Designing a minibinder against a DUF3108 domain-containing protein

The target is a DUF3108 domain-containing protein from Saprospiraceae.

Target sequence: MKNSSIVVSFNRQRRLIILLLIVTCQSLIAKDPPFISGEKTVYKIFYNWNFVWLSAGEVVFDIKDEGDFYHIEVTGRTYSSYEWFYKVRDKFHTYLDKKTLKPKLYIRDIQEGSYYHYEKIVFDYKSNVINSYVGKSIGDTKLTVLPMQENVYDLISTMYFLRSVNRNELIAKQNIPFKMILDNEIYNLNIKCHRQSKINVKESGTYNVLNCITDVVTGNVFRKNTSLQVNVGNDDNLIPVLIESPLSVGSVKAILKSHQNLKHPFFSKL

Starting binder sequence: MSKKEELAEEILKLLAELLKSGSISEEDAKKLAKKVQKAFDDSDDDDDDDDVIDKLEQAVAILQVVSAFRNLFRKRR

Predicted starting complex, target first:
């Protein structure tokens, strides 16, 4: 009886060890994100209210190769015709480890009229802390040290993390949790792709998309209980083609204007 | 109320909300309010209404976009 139990346990243990080794070998394969260095996407930012449709500016996402890191640079600007009133020049950086796709360094540098905001976040995995510097400029910041949490991303790296989720898991209508740090706060957020559809995006094209919603708590400008709506091209790139946020009056939209160097064929565009 | 008056009121409301939240400086709020007043005063001729309406709509659009971005992922106050 005792020897029979040992033999059965040994055989199951060998099967489990072999299965674990197979899974471990798959985990040692370098992570294969749905993007490559040189990818560039350009979004037009619209405010839409009834029949009014105004393009106020652009946001450019640009992935650069910096050795062991993807350097993602994001620039936001107003068009010159709007700058009689208010000028926007925003710049973001995040540096993703190519092996783990986790951020190492994030910088947000905001200039909007005379409003200035600067945020630098150093993700120190060795010391298990997040060093967050927030202020008006690089030379005028206050340090806050936060305990590291598992799977915390900055504003920009979050967008690329969400693209790296397996598309079949998105189609299965899973609620995908993620944690985002912004201005010394860690937000526990979720995204769910609840539907697939074909949409026509004004001035951009017609796309097969995953219709995704992220649950966000927003201030008075947004409608109560509002979610950010993200329409993701239904192909292996998973780039957003339309992002919408309903406001108490009208909506704000980011619309894909152009792209370069997508890793996969852009089959979602019809 | 005229279209120009509605847009001017919306802009001033947005500026007040941005100022209250600390999302815009007092200096910028005053400067932007003066730009709105000047645009409105320059429209006392009926033949300029379309150009002024376009400018006021541009101002609303910029303020709404800026406000949306600064308040995204913020807890309700």
């Amino acid at each position: 009886m005792k020897n029979s139990s040992i033999v059965v346990s040994f055989n199951r243990q060998r099967r489990l060890i072999i299965l674990l080794l197979i899974v471990t070998c798959q985990s040692l394969i370098a992570k294969d994100p749905p993007f490559i260095s040189g990818e560039k996407t350009v979004y037009k930012i619209f405010y839409n209210w009834n029949f009014v449709w105004l393009s106020a500016g652009e946001v450019v996402f640009d992935i650069k190769d910096e050795g062991d890191f993807y350097h993602i640079e994001v620039t936001g600007r107003t068009y010159s015709s709007y700058e009689w009133f208010y000028k926007v020049r925003d710049k973001f950086h995040t540096y993703l480890d190519k092996k783990t796709l986790k951020p190492k360094l994030y910088i947000r540098d905001i200039q909007e009229g005379s409003y200035y905001h600067y945020e630098k976040i150093v993700f120190d995995y060795k010391s298990n802390v997040i060093n967050s510097y927030v202020g008006k400029s690089i030379g005028d910041t206050k340090l806050t040290v936060l305990p590291m949490q598992e799977n915390v991303y900055d504003l920009i790296s979050t967008m690329y993390f969400l693209r790296s989720v397996n598309r079949n898991e998105l189609i299965a209508k899973q609620n995908i949790p993620f944690k985002m740090i912004l201005d010394n706060e860690i937000y526990n957020l979720n995204i769910k792709c609840h539907r697939q559809s074909k949409i026509n995006v004004k001035e951009s094209g017609t796309y097969n998309v995953l219709n995704c919603i992220t649950d966000v708590v927003t201030g008075n400008v947004f409608r109560k209980n509002t979610s950010l709506q993200v329409n993701v091209g239904n192909d292996d790139n998973l780039i957003p083609v339309l992002i919408e946020s309903p406001l108490s009056v009208g909506s704000v939209k980011a619309i894909l204007k152009s792209h370069q160097n997508l890793k996969h064929p852009f089959f979602s565009k019809l | 109320m005229s279209k120009k008056e509605e847009l001017a009121e919306e802009i001033l409301k947005l500026l007040a909300e941005l100022l209250k939240s600390g999302s815009i400086s007092e200096e910028d709020a005053k400067k932007l309010a003066k730009k709105v007043q000047k645009a409105f005063d320059d429209s006392d001729d009926d033949d300029d209404d379309d150009d002024v309406i376009d400018k006021l709509e541009q101002a609303v659009a910029i303020l709404q976009v800026v406000s949306a971005f600064r308040n995204l992922f913020r807890k309700r106050r």

All structures here are predicted, and the effect of each sequence change is inferred from those predictions, not measured.

What happens if the starting binder, our first reference, receives A39Q+V65I? Computed binding goes up, and this design becomes the reference. A39 had no lasting contact, whereas Q39 rests against the target's W84. In the binder's third helix, V65 reached only target I45, while I65 also meets F46, Y47 and V252. The extra carbon plausibly fills a hydrophobic patch better, though either replacement could be responsible.

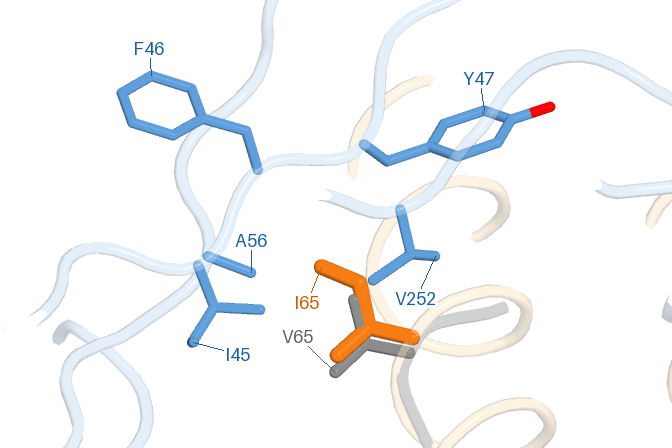
Binder V65I beside target I45, F46, Y47 and V252, with the old side chain in gray, the new one in orange and target residues in blue. Only one of the repeated predictions is pictured each time, with dashes for its possible hydrogen bonds; the discussion ignores those that don't recur across predictions.

How does I65E+A68M fare? Computed binding goes down sharply, and the reference stays. The binder can no longer be placed reliably, so there are no new contacts to interpret. I65 sat in that hydrophobic patch, and A68 against target F222 and V252. Burying a charge or crowding a small space could each be costly.

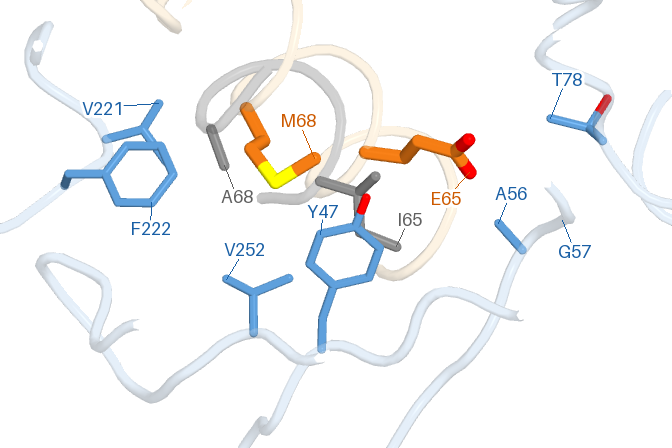
Binder I65E+A68M, with target Y47, F222 and V252.

What about D28E+R74Q? This pair sends computed binding up and is carried forward. D28, in the second helix, already hydrogen-bonded to target S114, and the longer E28 adds a bond to that residue's backbone. R74 only grazed the target, while Q74 hydrogen-bonds to its Y115. Binder K35 also gains contact with target W84. Better polar pairing may explain the gain, but we cannot assign it to one replacement.

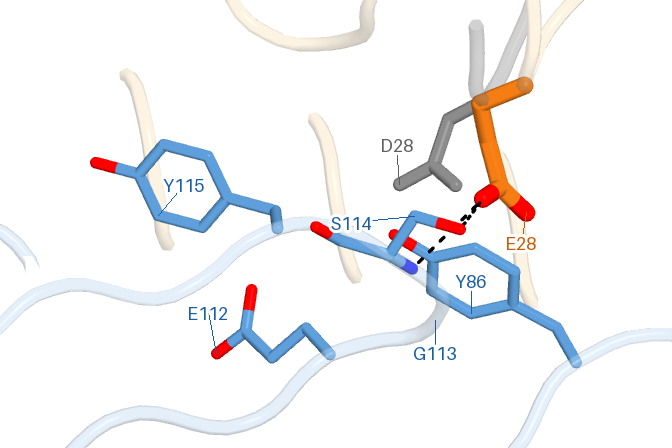
Binder D28E, with target E112, G113, S114 and Y115.

Does S21K+L72I make a difference? Computed binding holds about level, so we keep the reference. Position 21, in the first helix, has no persistent contact either way. L72 nestled against target V216 and L228, whereas I72 only brushes V217, L228 and S245. Leucine's particular fit seems dispensable.

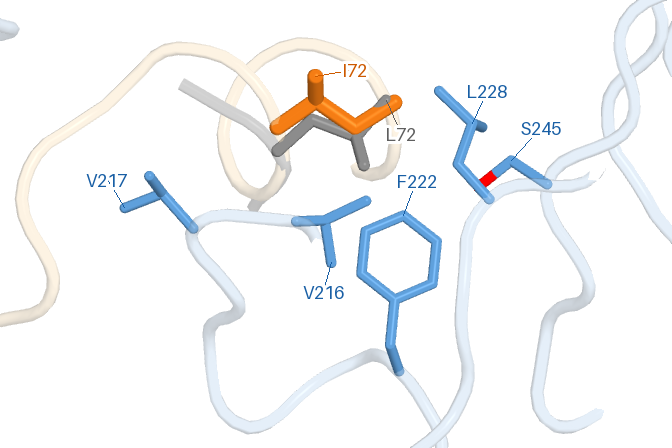
Binder L72I, with target V216, V217, L228 and S245.

Where does K35S+Q58D take us? Computed binding goes a long way down, and the design is dropped. K35 lay against target W84 and F85 and hydrogen-bonded to their backbone, but serine hardly reaches them. D58 keeps Q58's contact with target Y82 but loses its hydrogen bond to W84, and binder I62 loses Y82. Both shorter side chains probably loosen the hold on this aromatic helix.

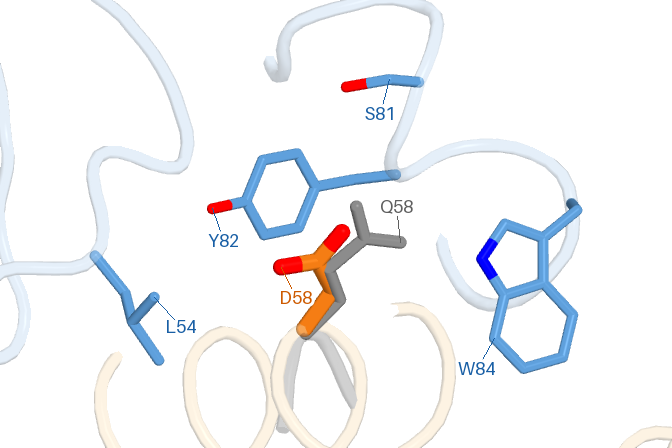
Binder Q58D, with target S81, Y82 and W84.

What does A61E+F69L do? It takes computed binding far down, leaving the reference in place. A61 fitted against target Y47 and L54. E61 keeps those, adds contact with A56 and Y82, and hydrogen-bonds to Y82 and the Y47 backbone. Meanwhile L69 gives up the contact F69 had with target I45. The new bonds may not repay burying a charge, or the missing ring may be the greater cost.

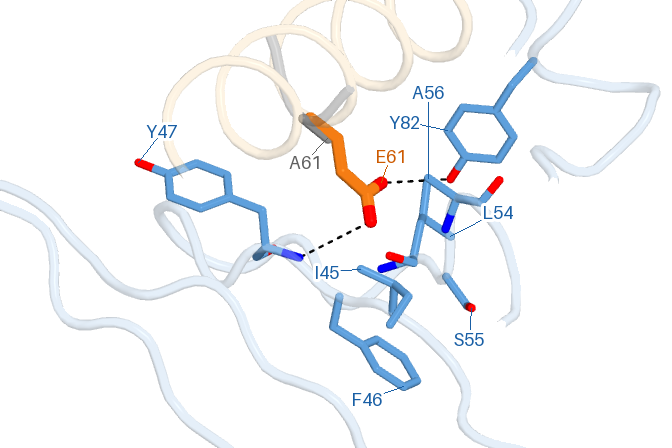
Binder A61E, with target Y47, L54, A56 and Y82.

Suppose we make E28M+Q39Y+L72M: what follows? Computed binding goes down steeply, and none of the three is kept. M28 touches target Y86, G113 and S114, but its side chain cannot supply glutamate's hydrogen bonds. Y39 meets target W84 as Q39 did. M72 adds contact with target S245 and a backbone bond to V217, while binder I65 loses F46. The lost S114 bonds are a plausible cause, though not an isolated one.

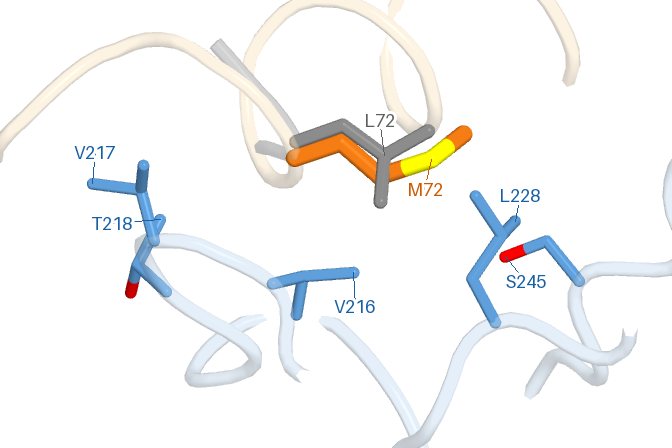
Binder L72M, with target V216, V217, L228 and S245.

How about V60I+L72V? Computed binding scarcely moves, and the reference stands. Either residue at position 60 just skims target Y47. V72 trades leucine's close fit against target V216 and L228 for glancing contact with L182, V216 and V217. Position 72 again appears to tolerate a compact branched side chain.

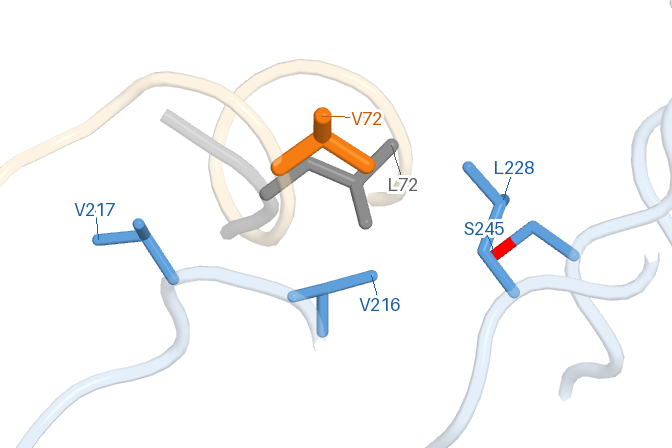
Binder L72V, with target V216, V217 and L228.

What comes of I65R+R77Q? Computed binding goes down heavily, with no dependable binding arrangement predicted, and the design is set aside. R77, at the binder's tail, had only grazed target N220, whereas I65 was well engaged. Designs with either charge at position 65 have now lost their placement, suggesting that this site needs a nonpolar side chain.

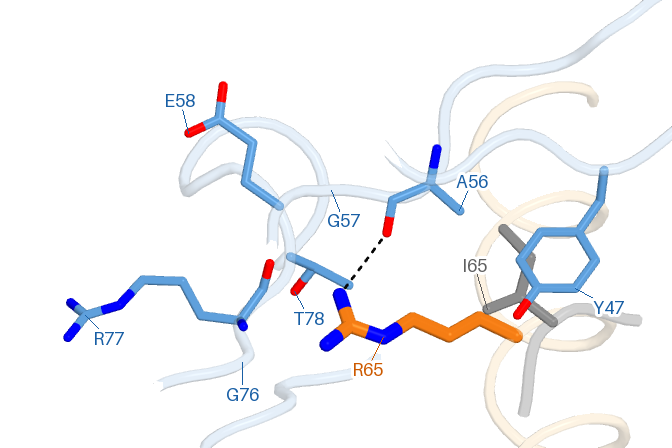
Binder I65R, with target Y47, A56, E58 and T78.

And what of I24F+Q64N+R77Q? Up goes computed binding, giving us a new reference. In a binder loop, I24 hardly reached target Y86, and F24 now settles against it, a natural pairing of aromatic rings. N64 retains Q64's contacts with target Y47 and L247, and Q77 makes no lasting contact. F24 offers the clearest explanation, without being tested alone. R77Q is evidently tolerable here, which points further to I65R in the previous design.

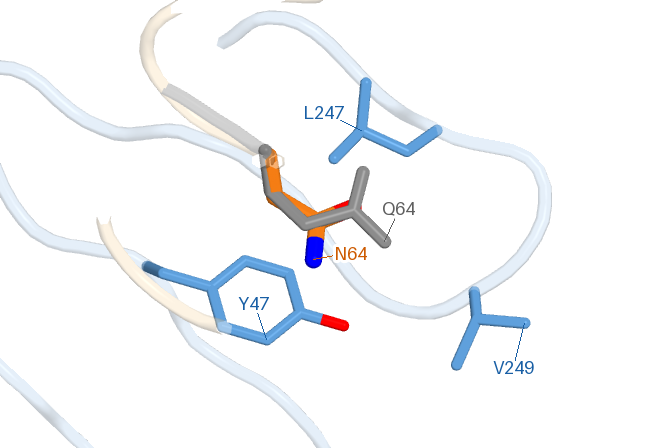
Binder Q64N, with target Y47, L247 and V249.

What is the effect of L12Q+L72I? Computed binding goes up, and both replacements join the reference. Position 12 has no stable target contact before or after. I72 keeps target V216, loses L228 and gains a backbone-to-backbone hydrogen bond with V217, while binder V36 comes against target F85. Since L72I earlier appeared in a design that held level, the gain may depend on Q12 or on the changed background. The contacts do not settle it.

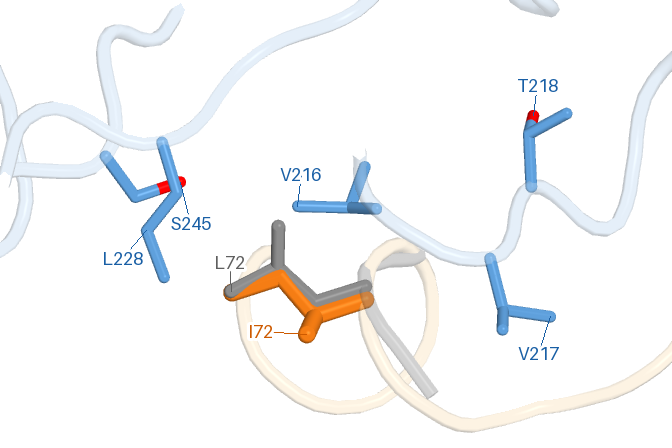
Binder L72I, with target V216, V217, T218 and L228.

What do we get from N64R+I72Y? Computed binding goes down by a wide margin, so the reference is unchanged. R64 adds target V249 to asparagine's contacts, and Y72 keeps isoleucine's while adding a hydrogen bond to target S245. Yet binder I65 loses target F46. The bulkier pair may shift the helix out of its best fit, or arginine may sit poorly among nonpolar neighbors.

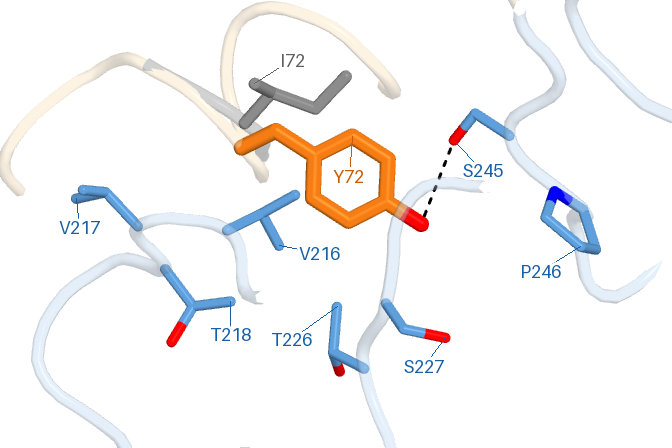
Binder I72Y, with target V216, V217 and S245.

How does the binder respond to S21K+N71A? Computed binding goes down, and we do not keep the pair. K21 reaches target V221, which serine did not. A71 exchanges asparagine's light contacts with target V217, T218, G219 and R223 for one with F222. S21K was previously part of a design with little change, so suspicion leans toward N71A, but the contacts give no clear cause.

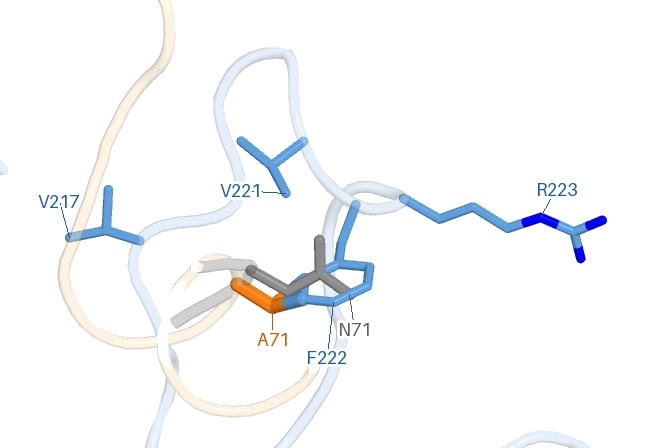
Binder N71A, with target V217, V221, F222 and R223.

What happens with F24Y+A59Y? Computed binding goes far down, the binder's position becomes uncertain, and the reference remains. F24 lay against target Y86, and A59 against F85. The first replacement adds only a hydroxyl, while the second puts a whole ring where a methyl group fitted. Crowding at position 59 is the likelier explanation, although no trustworthy structure shows it.

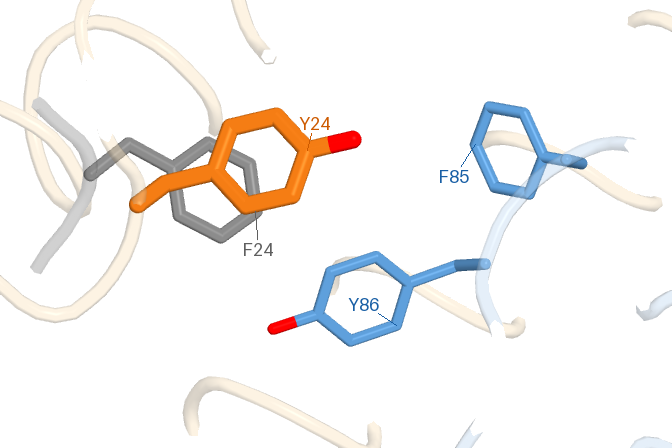
Binder F24Y, with target F85 and Y86.

Where do we land with L63I+A68L+F69I? Computed binding goes down greatly, and all three are discarded. I63 still meets target F85. L68 reaches beyond target V252 to R223 and S245, while I69 loses phenylalanine's contact with I45. Farther away, binder E28 leaves target S114 and bonds to Y86, suggesting a shifted binder. Enlarging A68 and replacing F69 have each now featured in two large drops, always alongside other changes.

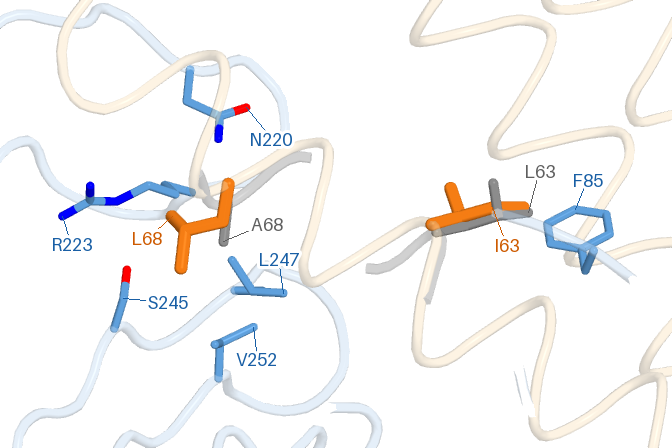
Binder A68L+L63I, with target F85, R223, S245 and V252.

What does E57I+Q58M bring? Computed binding goes down markedly, and the reference holds. E57 only brushed target L54, whereas I57 sits against V52. M58 touches target S81 and Y82 but lacks glutamine's hydrogen bond to W84. Binder E28 also loses a bond to target S114 while gaining one to Y86, and I72 loses its backbone bond to V217. Both replacements of Q58 forfeit the W84 bond, so the added hydrophobic contact may be a poor trade.

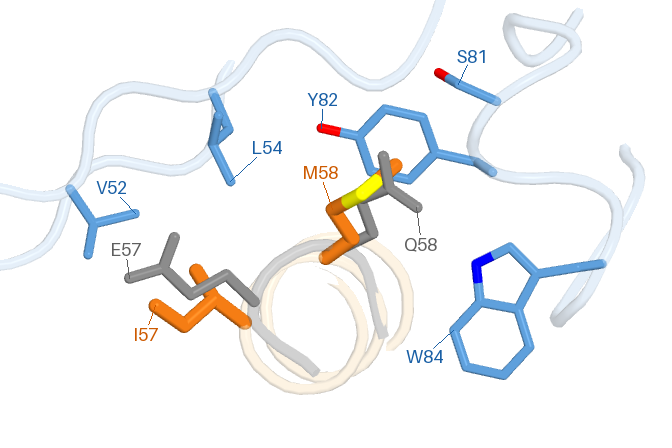
Binder Q58M+E57I, with target V52, S81, Y82 and W84.

The best design overall therefore carries L12Q+I24F+D28E+A39Q+Q64N+V65I+L72I+R74Q+R77Q. Its computed binding is far above that of the start, and its interface is predicted with confidence.

Final binder sequence: MSKKEELAEEIQKLLAELLKSGSFSEEEAKKLAKKVQKQFDDSDDDDDDDDVIDKLEQAVAILNIVSAFRNIFQKRQ

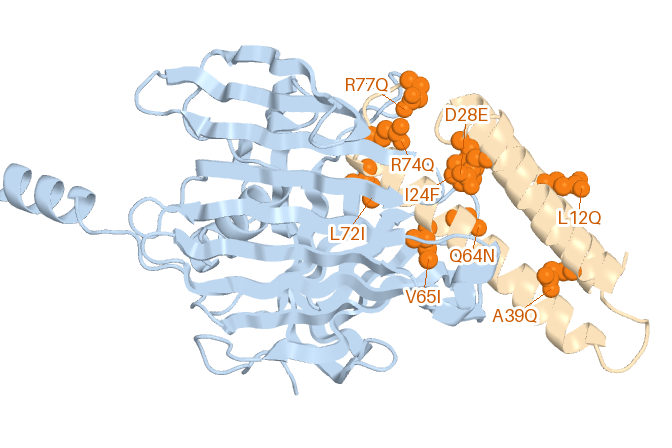
The whole final complex, with the target in pale blue, the binder in pale orange and side chains that differ from the start as orange spheres.

What, then, does this target want? The predictions favor close nonpolar contact with its aromatic Y82, W84, F85 and Y86, supplied by binder F24, L32, V36, I62, L63 and V66, with Q39 and K55 also against W84. Across the target's strands, they favor a branched hydrophobic residue at binder position 65, phenylalanine at 69 against target I45, and a compact aliphatic residue at 72 near target V216. Binder positions 59, 61 and 68 appear best left as alanine.

They also favor polar side chains with enough reach: binder E28 for target S114, K35 for the backbone of target W84 and F85, and Q58 for target W84. Binder R70 and K75 form modelled salt bridges with target E112 and E185, though neither was varied.

The predictions argue against charge at binder positions 61 and 65, bulk at 59, 68 and 72, and giving up those hydrogen bonds merely to add contact. Because every design combines replacements, each of these preferences remains an inference.